# Lecture Notes: Reading an Antibody Interface One Variant at a Time

The target is the cation efflux protein cytoplasmic domain-containing protein from Kutzneria sp. CA-103260.

Target sequence: MLEALQASQGLISSEVRGVSVQIEADRVVLHFALWRLTGEVEEDISDMVFELDALRGGHTAVETVIHVGPTDDSWPGRGGRLIYLAKDPAPGW

Starting antibody, heavy and light chains, each numbered sequentially as shown: VH: EVQLVQSGAEVKKPGESLKISCKGSGYRFTSRFIGWVRQMPGKGLEWMGVISPRLGSTRYSPSFQGQVTISADKSISTAYLQWSSLKASDTAMYYCARYPGEVVDNNLDLYIDVWGKGTTVTVSS VL: QSVLTQPPSASGTPGQRVTISCSGSSSSLAGKYVYWYQQLPGTAPKLFIYRNNNRPSGVPDRFSGSKSGTSASLAISGLRSEDEADYYCAAPGDSSVSIVFGTGTKVTVL

A model of the two together, with the target as the first chain:
Amino acid sequence: MLEALQASQGLISSEVRGVSVQIEADRVVLHFALWRLTGEVEEDISDMVFELDALRGGHTAVETVIHVGPTDDSWPGRGGRLIYLAKDPAPGW
Amino acid sequence: EVQLVQSGAEVKKPGESLKISCKGSGYRFTSRFIGWVRQMPGKGLEWMGVISPRLGSTRYSPSFQGQVTISADKSISTAYLQWSSLKASDTAMYYCARYPGEVVDNNLDLYIDVWGKGTTVTVSS
Amino acid sequence: QSVLTQPPSASGTPGQRVTISCSGSSSSLAGKYVYWYQQLPGTAPKLFIYRNNNRPSGVPDRFSGSKSGTSASLAISGLRSEDEADYYCAAPGDSSVSIVFGTGTKVTVL
């Protein structure tokens, strides 16, 4: 969990509603809830994966699950450990 | 027109240092990872490592960890591969390569969508 | 472990179908996408197949990819002299950002 927080530093934009982490025996899953999936968000997610992989020494698969929607019961990442939750979900244009 | 423009051929002696370059154009340089691939004469492709130009973070193949340094200068859209002390066995073609940076089915999509033309490095006494 | 084995060579006459295998362990290919690159003599590699069976724009439809478990294949239908090249499979390595290349297959058109 601490490594996932470090990997997200400076990479969470206004399009992100929530981020959670799910740790399994041989993989780590980063869950994202988004207002929308943009190219900039994909870049941010890719860099988070890269950084988390580096912090974990490359021995653990880092997977992502992207959900365009709210952080309610419909979000697959709801059961993970929250590392970010948007306070006011009003994205700028 | 996305391009990766590599520096010219190098002829060096064992023990010399070398830094070769790869300049990205036609896209936002910090938006994609840059990898390096070695091809020894008559041999296959070997992945050496990768850099995130935005973060400066690197990952190396175990075979190349400690043998080379990958770096980038995002202010001039350029990635580098360098040796502190060349060996004759470093004689090869070196390609820089761009990853697309997309996530598909829970994973980074790790194909190379753009290749540089290569930099020939010859190390001989 | 992360080793992708290909036959060193394959050959055919013009118009024939040639297939190239790419084999790995279950940990090296199972659940992973496979990519294929063509390298013409004296040139940089070029992406020919991505995510097992998709062709980028500009790649002829006589090239096709498939994957089953720990094995993948590239097929060239209607072989042409211009297809004489080295072909490499590739897949994700042990880290989430690494690539493993196959050993390579030289295709000769007879």

All structures and outcomes here are computed, not measured: each effect on binding is a prediction drawn from how a structure prediction model rates the interface.

## 1. Heavy-chain p.Phe33Leu with p.Leu55Val

Phe33, in CDR-H1, lies against target Ser46 and Phe50. Leu55, in CDR-H2, rests on target Asp47. Both mutations shorten or trim a hydrophobic side chain.

As long as p.Phe33Leu and p.Leu55Val are included, the binder is predicted to underperform the best design so far, the starting antibody, by a wide margin. That antibody stays in place. Neither new side chain is placed reliably in the model. Losing the aromatic ring beside Phe50 may matter, but the pair cannot be separated here.

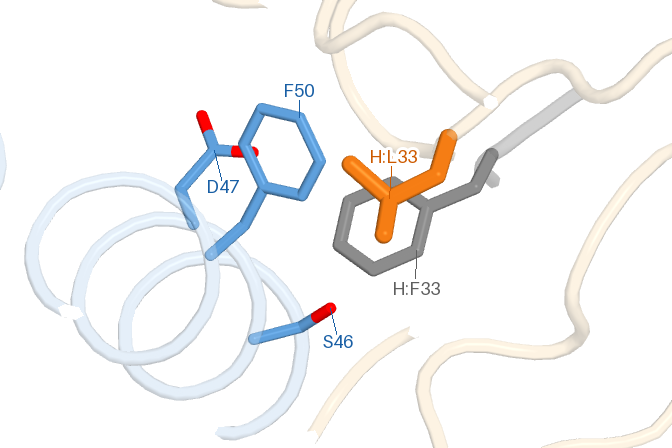
Heavy-chain p.Phe33Leu near target Ser46, Asp47 and Phe50, with the old side chain in gray, the new one in orange and target residues in blue. Here and below, any dashes link polar atoms that lie close in one sampled model; the text counts only contacts that most of the models share.

## 2. Heavy-chain p.Leu55Ile

This mutation returns to Leu55 alone, which touches target Asp47, and swaps it for an isomer of the same size.

Evaluated p.Leu55Ile: this binder is predicted to bind about as strongly as the best design so far, which is kept. Ile55 still rests on Asp47. Similar size and greasiness probably explain the tie.

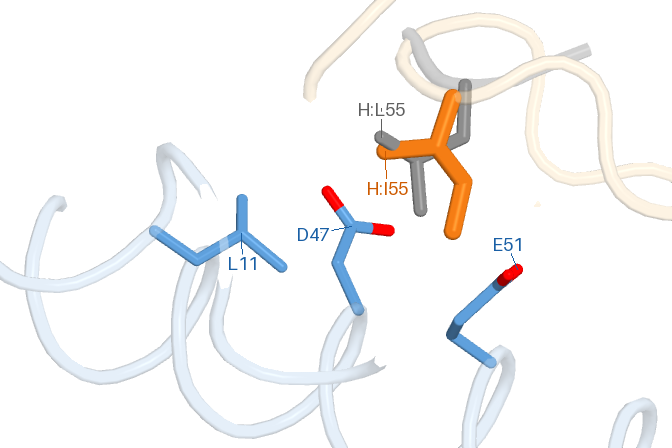
Heavy-chain p.Leu55Ile near target Leu11, Asp47 and Glu51.

## 3. Light-chain p.Ser95Arg with p.Ser96Lys

Both serines sit in CDR-L3. Ser95 lies against target Gly58. Ser96 touches Asp53, with a backbone hydrogen bond to it, and its side chain bonds to the backbone of Val62.

Entry type: variant. Change: p.Ser95Arg and p.Ser96Lys. Verdict: predicted neutral for binding, so the starting antibody remains the best. Arg95 now spans Asp53 to Thr60 and bonds to the backbone of Gly58 and His59, while Lys96 forms a salt bridge with Glu63. These gains may be offset elsewhere: heavy-chain Asn106 loses its backbone pairing with target Thr64, and Gly101 its backbone bond to Ser46.

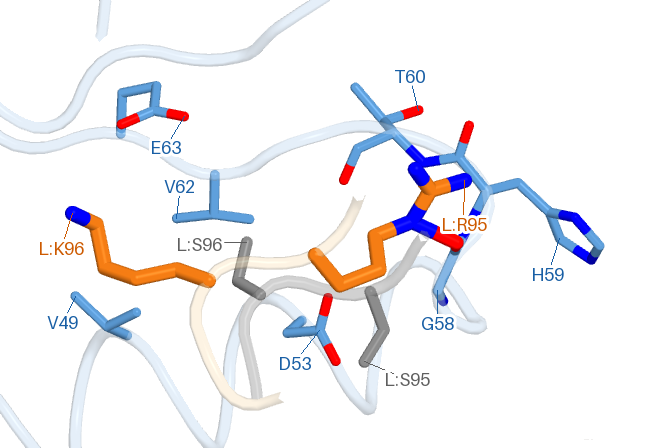
Light-chain p.Ser95Arg and p.Ser96Lys near target Val49, Asp53, Gly58, His59, Thr60, Val62 and Glu63.

## 4. Heavy-chain p.Leu108Asp

Leu108, in CDR-H3, lies against target Ser46 and Val49. The mutation puts a short acid in its place.

The model says p.Leu108Asp severely weakens the interface with the target, and the best design so far is unchanged. Asp108 has no dependable position in the prediction. A charged group is likely a poor substitute for a greasy one beside Val49.

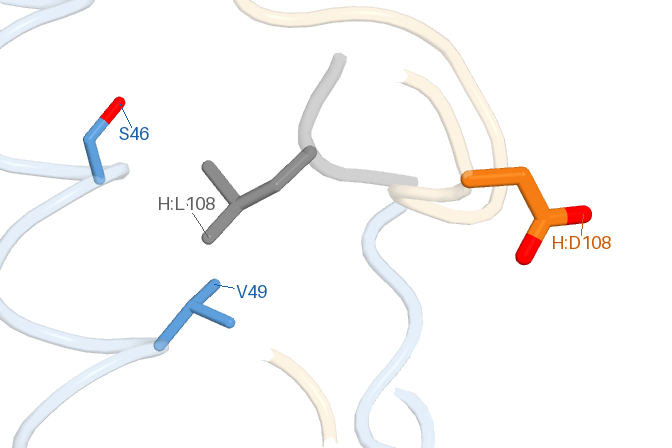
Heavy-chain p.Leu108Asp, laid onto the earlier design's pose, near target Ser46 and Val49.

## 5. Heavy-chain p.Arg32Pro with p.Ser52Asp

Arg32, in CDR-H1, only grazes target Glu43. Ser52, in CDR-H2, hydrogen-bonds to Asp47 and lies against Phe50.

As long as p.Arg32Pro and p.Ser52Asp are included, the binder is predicted to underperform the best design so far, which is retained. The antibody settles in a different pose: Asp52 forms a salt bridge with target Arg17, touches Trp35 and bonds to Thr71, while Pro32 makes no lasting contact. An added acid probably sits badly near Asp47, though the two mutations are not separated.

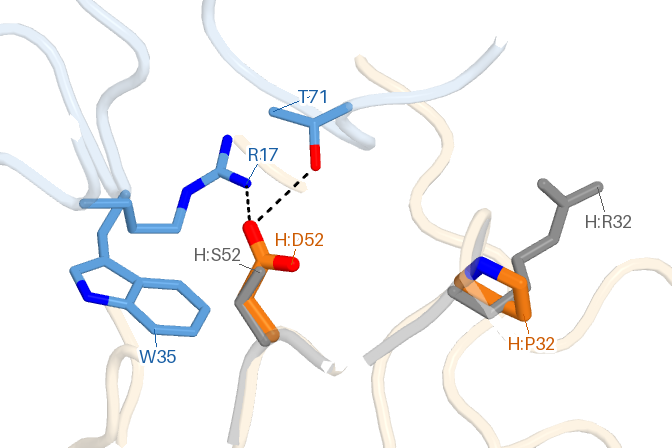
Heavy-chain p.Arg32Pro and p.Ser52Asp, with the old binder laid onto the new pose, near target Arg17, Trp35 and Thr71.

## 6. Heavy-chain p.Leu108Glu with light-chain p.Ser96Ala

Heavy-chain Leu108 covers target Ser46 and Val49. Light-chain Ser96 touches Asp53, and its side chain bonds to the backbone of Val62.

Evaluated p.Leu108Glu with p.Ser96Ala: this binder is predicted to bind more weakly than the best design so far, which carries on. Glu108 finds no stable partner. Ala96 keeps the backbone bond to Asp53 but loses the bond to Val62. The acid at 108 likely contributes, as a charge replacing a greasy contact, but the share of each mutation is unknown.

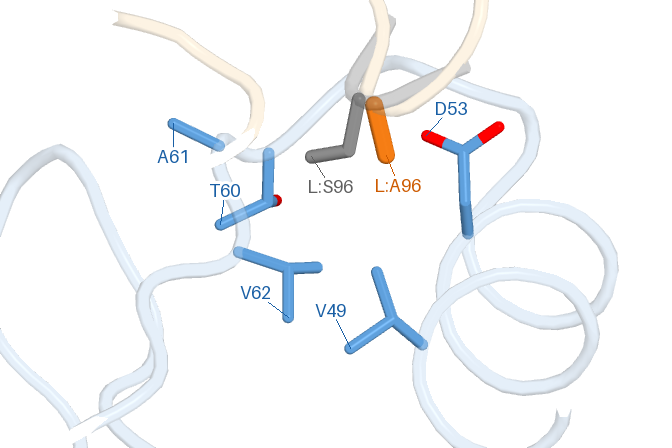
Light-chain p.Ser96Ala near target Val49, Asp53, Thr60, Ala61 and Val62.

## 7. Heavy-chain p.Arg59Tyr with p.Leu108Ile

Arg59, in CDR-H2, lies along target Phe50 and Ala54, forms a salt bridge with Asp53 and bonds to the backbone of Gly57. Leu108 again covers Ser46 and Val49.

Entry type: variant. Change: p.Arg59Tyr and p.Leu108Ile. Verdict: predicted destabilizing for binding, so the starting antibody still leads. Ile108 keeps both of its predecessor's contacts. Tyr59 stays on Phe50 and reaches Gly58, but leaves Asp53 and Ala54. That lost coverage may be the cost, though the pairing leaves doubt.

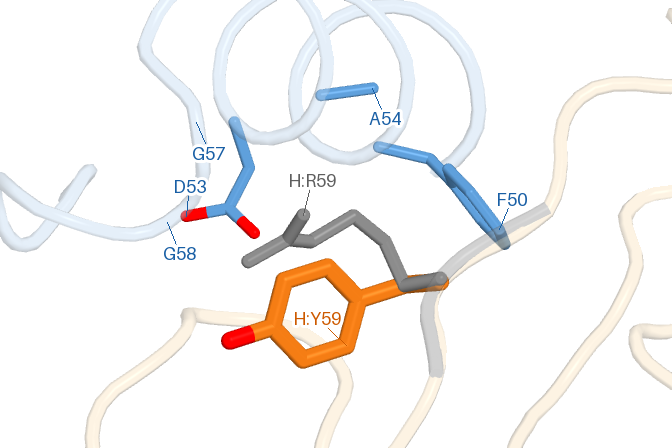
Heavy-chain p.Arg59Tyr near target Phe50, Asp53, Ala54, Gly57 and Gly58.

## 8. Heavy-chain p.Ser31Lys

Ser31, in CDR-H1, rests against target Glu43. The mutation adds a long, positively charged side chain.

The model says p.Ser31Lys weakens the interface with the target, and the best design so far holds. Lys31 is not placed with confidence. A positive charge near Glu43 might look favorable, so the contacts do not explain this result.

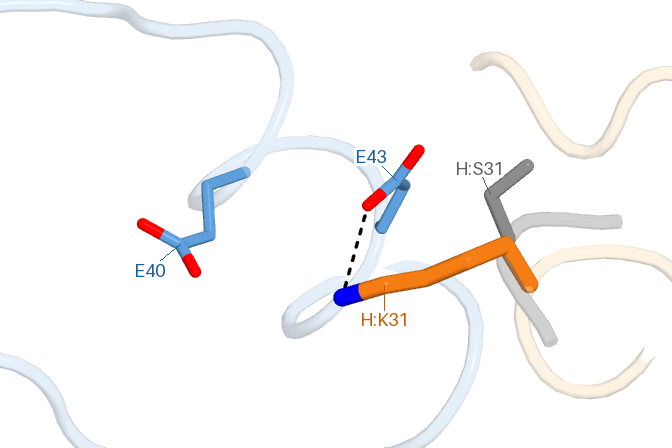
Heavy-chain p.Ser31Lys near target Glu40 and Glu43.

## 9. Light-chain p.Val97Tyr

Val97, in CDR-L3, presses on target Phe50. The mutation replaces it with a much larger aromatic residue.

As long as p.Val97Tyr is included, the binder is predicted to underperform the best design so far, which is not replaced. The model cannot settle where Tyr97 goes. The likely problem is size, in a spot that a small greasy residue fills.

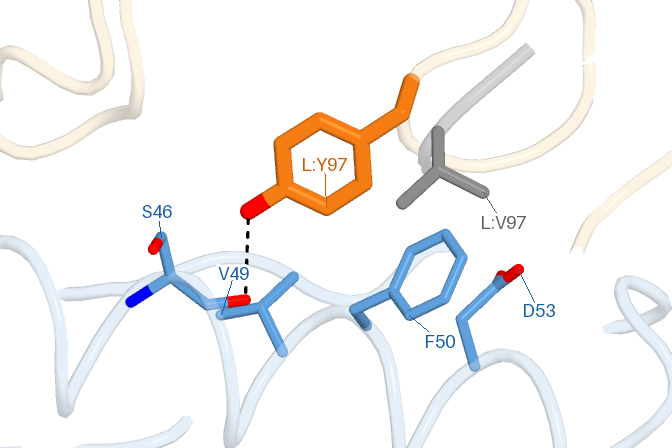
Light-chain p.Val97Tyr near target Ser46, Val49, Phe50 and Asp53.

## 10. Heavy-chain p.Asn107Ser

Asn107, in CDR-H3, makes only marginal contact with target Val62, Glu63 and Thr64. The mutation gives a smaller polar residue.

Evaluated p.Asn107Ser: this binder is predicted to bind more strongly than the best design so far, and it becomes the new best. Ser107 itself only brushes Thr64 and Ile66. Nearby, Val103 gains contact with Leu37 and Glu42, while Asn106 gives up its pairing with Thr64. The same shifts accompany variant 3 without a gain, so the contacts do not explain the improvement.

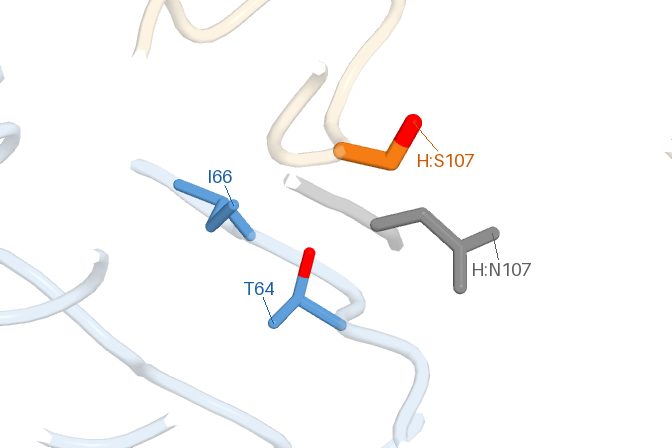
Heavy-chain p.Asn107Ser, with the old binder laid onto the new pose, near target Thr64 and Ile66.

## 11. Heavy-chain p.Arg59Ile with p.Gly101Leu

Arg59 lies on target Phe50 and Ala54 and forms a salt bridge with Asp53. Gly101, in CDR-H3, has only slight contact with Glu42 and Ser46.

Entry type: variant. Change: p.Arg59Ile and p.Gly101Leu. Verdict: predicted stabilizing for binding, and both mutations are carried forward. Ile59 gives up the salt bridge but covers Phe50, Asp53, Ala54 and Gly58; Leu101 now rests on Ser46. Added greasy surface is a plausible reason, with credit shared between the two.

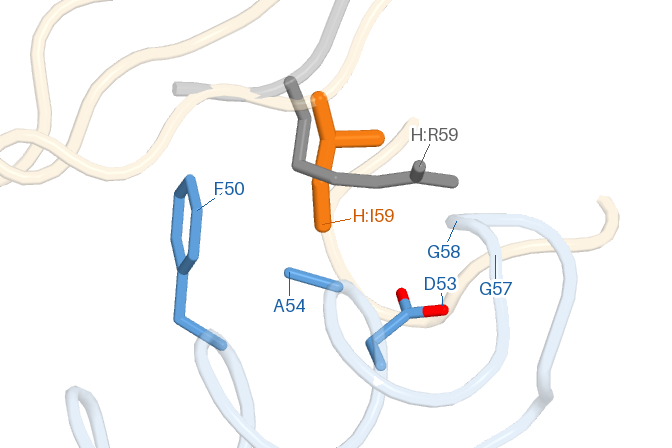
Heavy-chain p.Arg59Ile near target Phe50, Asp53, Ala54, Gly57 and Gly58.

## 12. Heavy-chain p.Val103Pro with light-chain p.Ser96Pro

Heavy-chain Val103, in CDR-H3, touches target Leu37, Glu42 and Ile66 and has a backbone hydrogen bond to Glu42. Light-chain Ser96 now pairs by backbone with Thr60, and its side chain bonds to the backbone of Val62.

The model says p.Val103Pro with p.Ser96Pro weakens the interface with the target, so variant 11 remains the best. Pro103 keeps Glu42 and Ile66 and adds Ile45; Pro96 touches Val49, Asp53 and Val62. Both positions lose their hydrogen bonds, a likely cost of proline's restricted backbone.

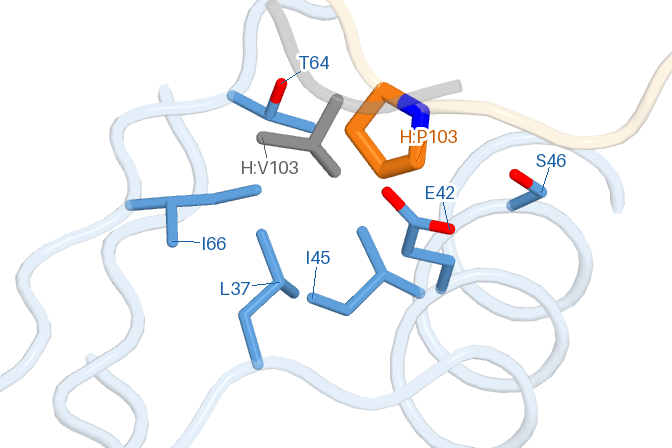
Heavy-chain p.Val103Pro near target Leu37, Glu42, Ile45, Ser46, Thr64 and Ile66.

## 13. Heavy-chain p.Ile59Arg with p.Ser107Asn

These mutations restore the starting residues at two positions. Ile59 covers target Phe50, Asp53, Ala54 and Gly58; Ser107 lightly meets Thr64 and Ile66.

As long as p.Ile59Arg and p.Ser107Asn are included, the binder is predicted to fall far below the best design so far, which stands. Arg59 recovers its salt bridge with Asp53 but loses contact with Ala54 and Gly58. Asn107 again has only passing contacts. The salt bridge apparently does not make up for the loss, though the mutations are not separated.

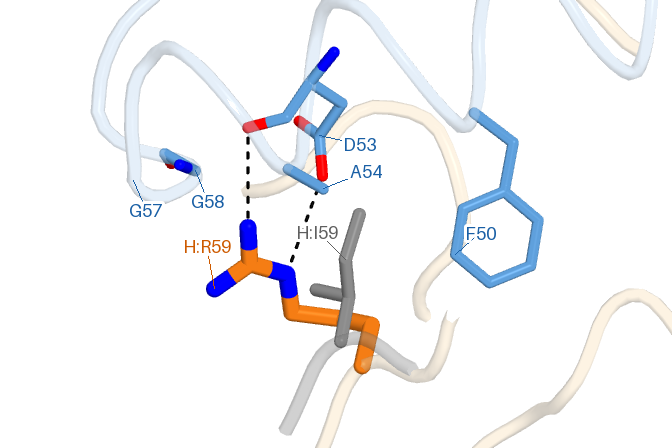
Heavy-chain p.Ile59Arg near target Phe50, Asp53, Ala54, Gly57 and Gly58.

## 14. Light-chain p.Ser96Asp

Ser96 pairs by backbone with target Thr60, and its side chain bonds to the backbone of Val62. The mutation adds a negative charge.

Evaluated p.Ser96Asp: this binder is predicted to bind more weakly than the best design so far, which is unaltered. Asp96 keeps the bond to Val62's backbone but sits close to target Asp53. Repulsion between like charges is the probable reason.

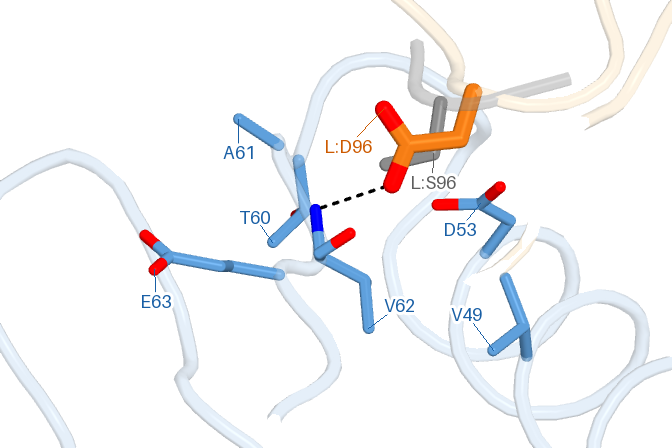
Light-chain p.Ser96Asp near target Val49, Asp53, Thr60, Ala61, Val62 and Glu63.

## 15. Light-chain p.Ala30Gly

Ala30, in CDR-L1, has no lasting contact with the target. The mutation removes its methyl group.

Entry type: variant. Change: p.Ala30Gly. Verdict: predicted neutral for binding, with variant 11 still the best. Gly30 does not meet the target either, which probably accounts for the lack of effect.

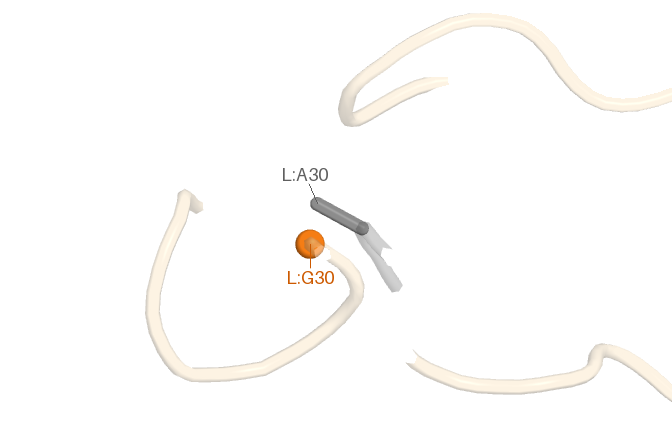
Light-chain p.Ala30Gly, with no target residue close enough to be drawn.

## 16. Heavy-chain p.Ser52Ala with p.Pro100Ala

Ser52 hydrogen-bonds to target Asp47 and lies against Phe50. Pro100, in CDR-H3, has no steady contact with the target.

The model says p.Ser52Ala with p.Pro100Ala strengthens the interface with the target, and this pair joins the best design. Ala52 loses the bond to Asp47 but stays on Phe50; Ala100 remains free of contact. Elsewhere, Arg32 forms a salt bridge with Glu43, and Leu101 reaches Glu42 and Glu43. Those gains may help, but neither mutation can claim them alone.

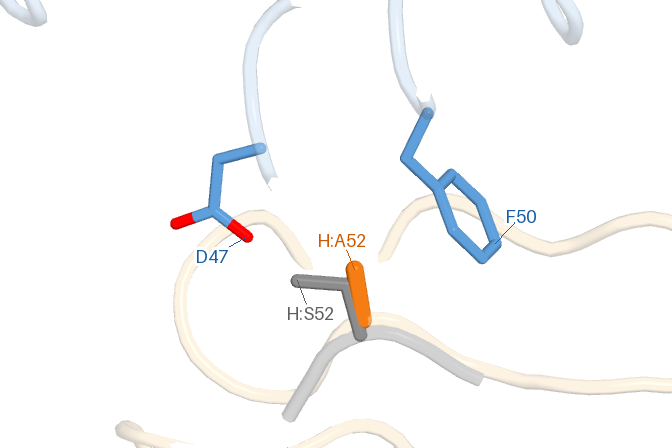
Heavy-chain p.Ser52Ala near target Asp47 and Phe50.

## 17. Heavy-chain p.Ser107Asn with light-chain p.Asp94Ser

Heavy-chain Ser107 now bonds through its side chain to the backbone of target Thr64. Light-chain Asp94, in CDR-L3, pairs by backbone with Ala61.

As long as p.Ser107Asn and p.Asp94Ser are included, the binder is predicted to track the best design so far closely, and variant 16 is kept. Asn107 retains the bond and adds one to Thr64's side chain; Ser94 keeps the backbone pairing. Preserved contacts fit the tie.

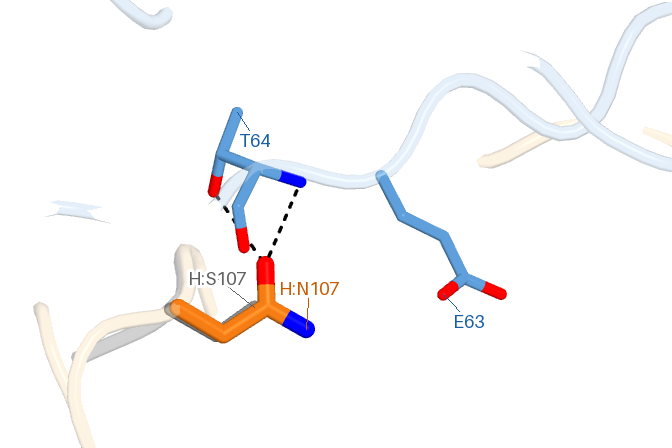
Heavy-chain p.Ser107Asn near target Glu63 and Thr64.

## 18. Heavy-chain p.Arg28Lys

Arg28, in CDR-H1, forms a salt bridge with target Glu43. The mutation keeps the positive charge.

Evaluated p.Arg28Lys: this binder is predicted to bind about as strongly as the best design so far, which does not change. Lys28 keeps the salt bridge, although neighboring Arg32 loses its own. The retained charge probably explains the similar result.

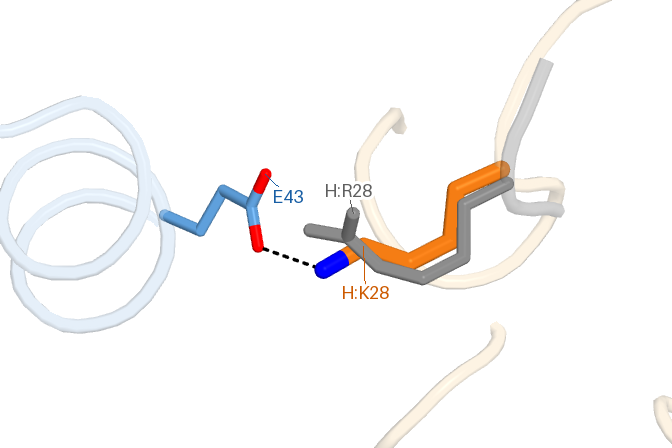
Heavy-chain p.Arg28Lys near target Glu43.

## The best design

The overall best is variant 16, carrying heavy-chain p.Asn107Ser, p.Arg59Ile, p.Gly101Leu, p.Ser52Ala and p.Pro100Ala. It is predicted to bind far more strongly than the starting antibody.

Final heavy and light chains: VH: EVQLVQSGAEVKKPGESLKISCKGSGYRFTSRFIGWVRQMPGKGLEWMGVIAPRLGSTIYSPSFQGQVTISADKSISTAYLQWSSLKASDTAMYYCARYALEVVDNSLDLYIDVWGKGTTVTVSS VL: QSVLTQPPSASGTPGQRVTISCSGSSSSLAGKYVYWYQQLPGTAPKLFIYRNNNRPSGVPDRFSGSKSGTSASLAISGLRSEDEADYYCAAPGDSSVSIVFGTGTKVTVL

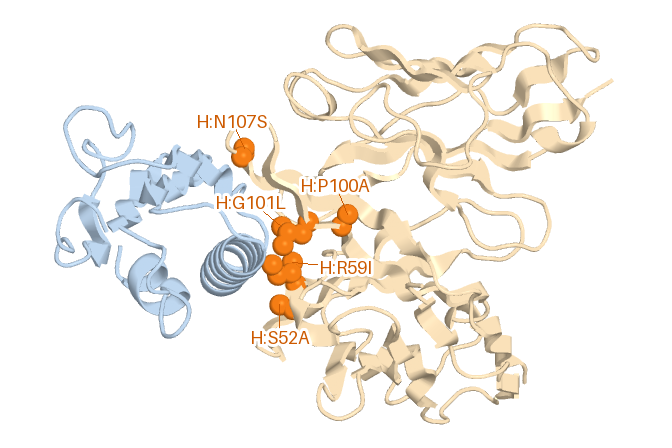
The whole final complex, with the target in pale blue, the binder in pale orange and the side chains that differ from the start as orange spheres.

## What this target wants from a binder

The predictions favor a greasy center around target Phe50. Heavy-chain Phe33, Val50, Ala52 and Ile59 meet it, as does light-chain Val97. At 97 a small side chain is favored over tyrosine. At 59, isoleucine appears better than arginine or tyrosine, although every test there included a second mutation. Heavy-chain 55 accepts leucine or isoleucine.

Heavy-chain 108 calls for a greasy residue beside target Val49. Aspartate alone is predicted to be very costly, and glutamate also fares badly in a pair. Isoleucine keeps the contacts but remains unresolved. Leu101 and Val103 extend this surface.

The target's helix is rich in acids, so positive charge suits the rim: Arg28 or Lys28 can meet Glu43, and Arg54 meets Asp44 and Asp47. Charge alone is not enough, as Ser31Lys shows. Added acids are best avoided, notably at light-chain 96, near Asp53.

Along target residues Ala61 to Ile66, the predictions favor keeping the hydrogen bonds made by heavy-chain 106 to 108 and light-chain 94. Serine or asparagine may serve at 107, depending on the surrounding design. Proline at heavy-chain 103 and light-chain 96 is disfavored as a pair, with the separate effects unknown.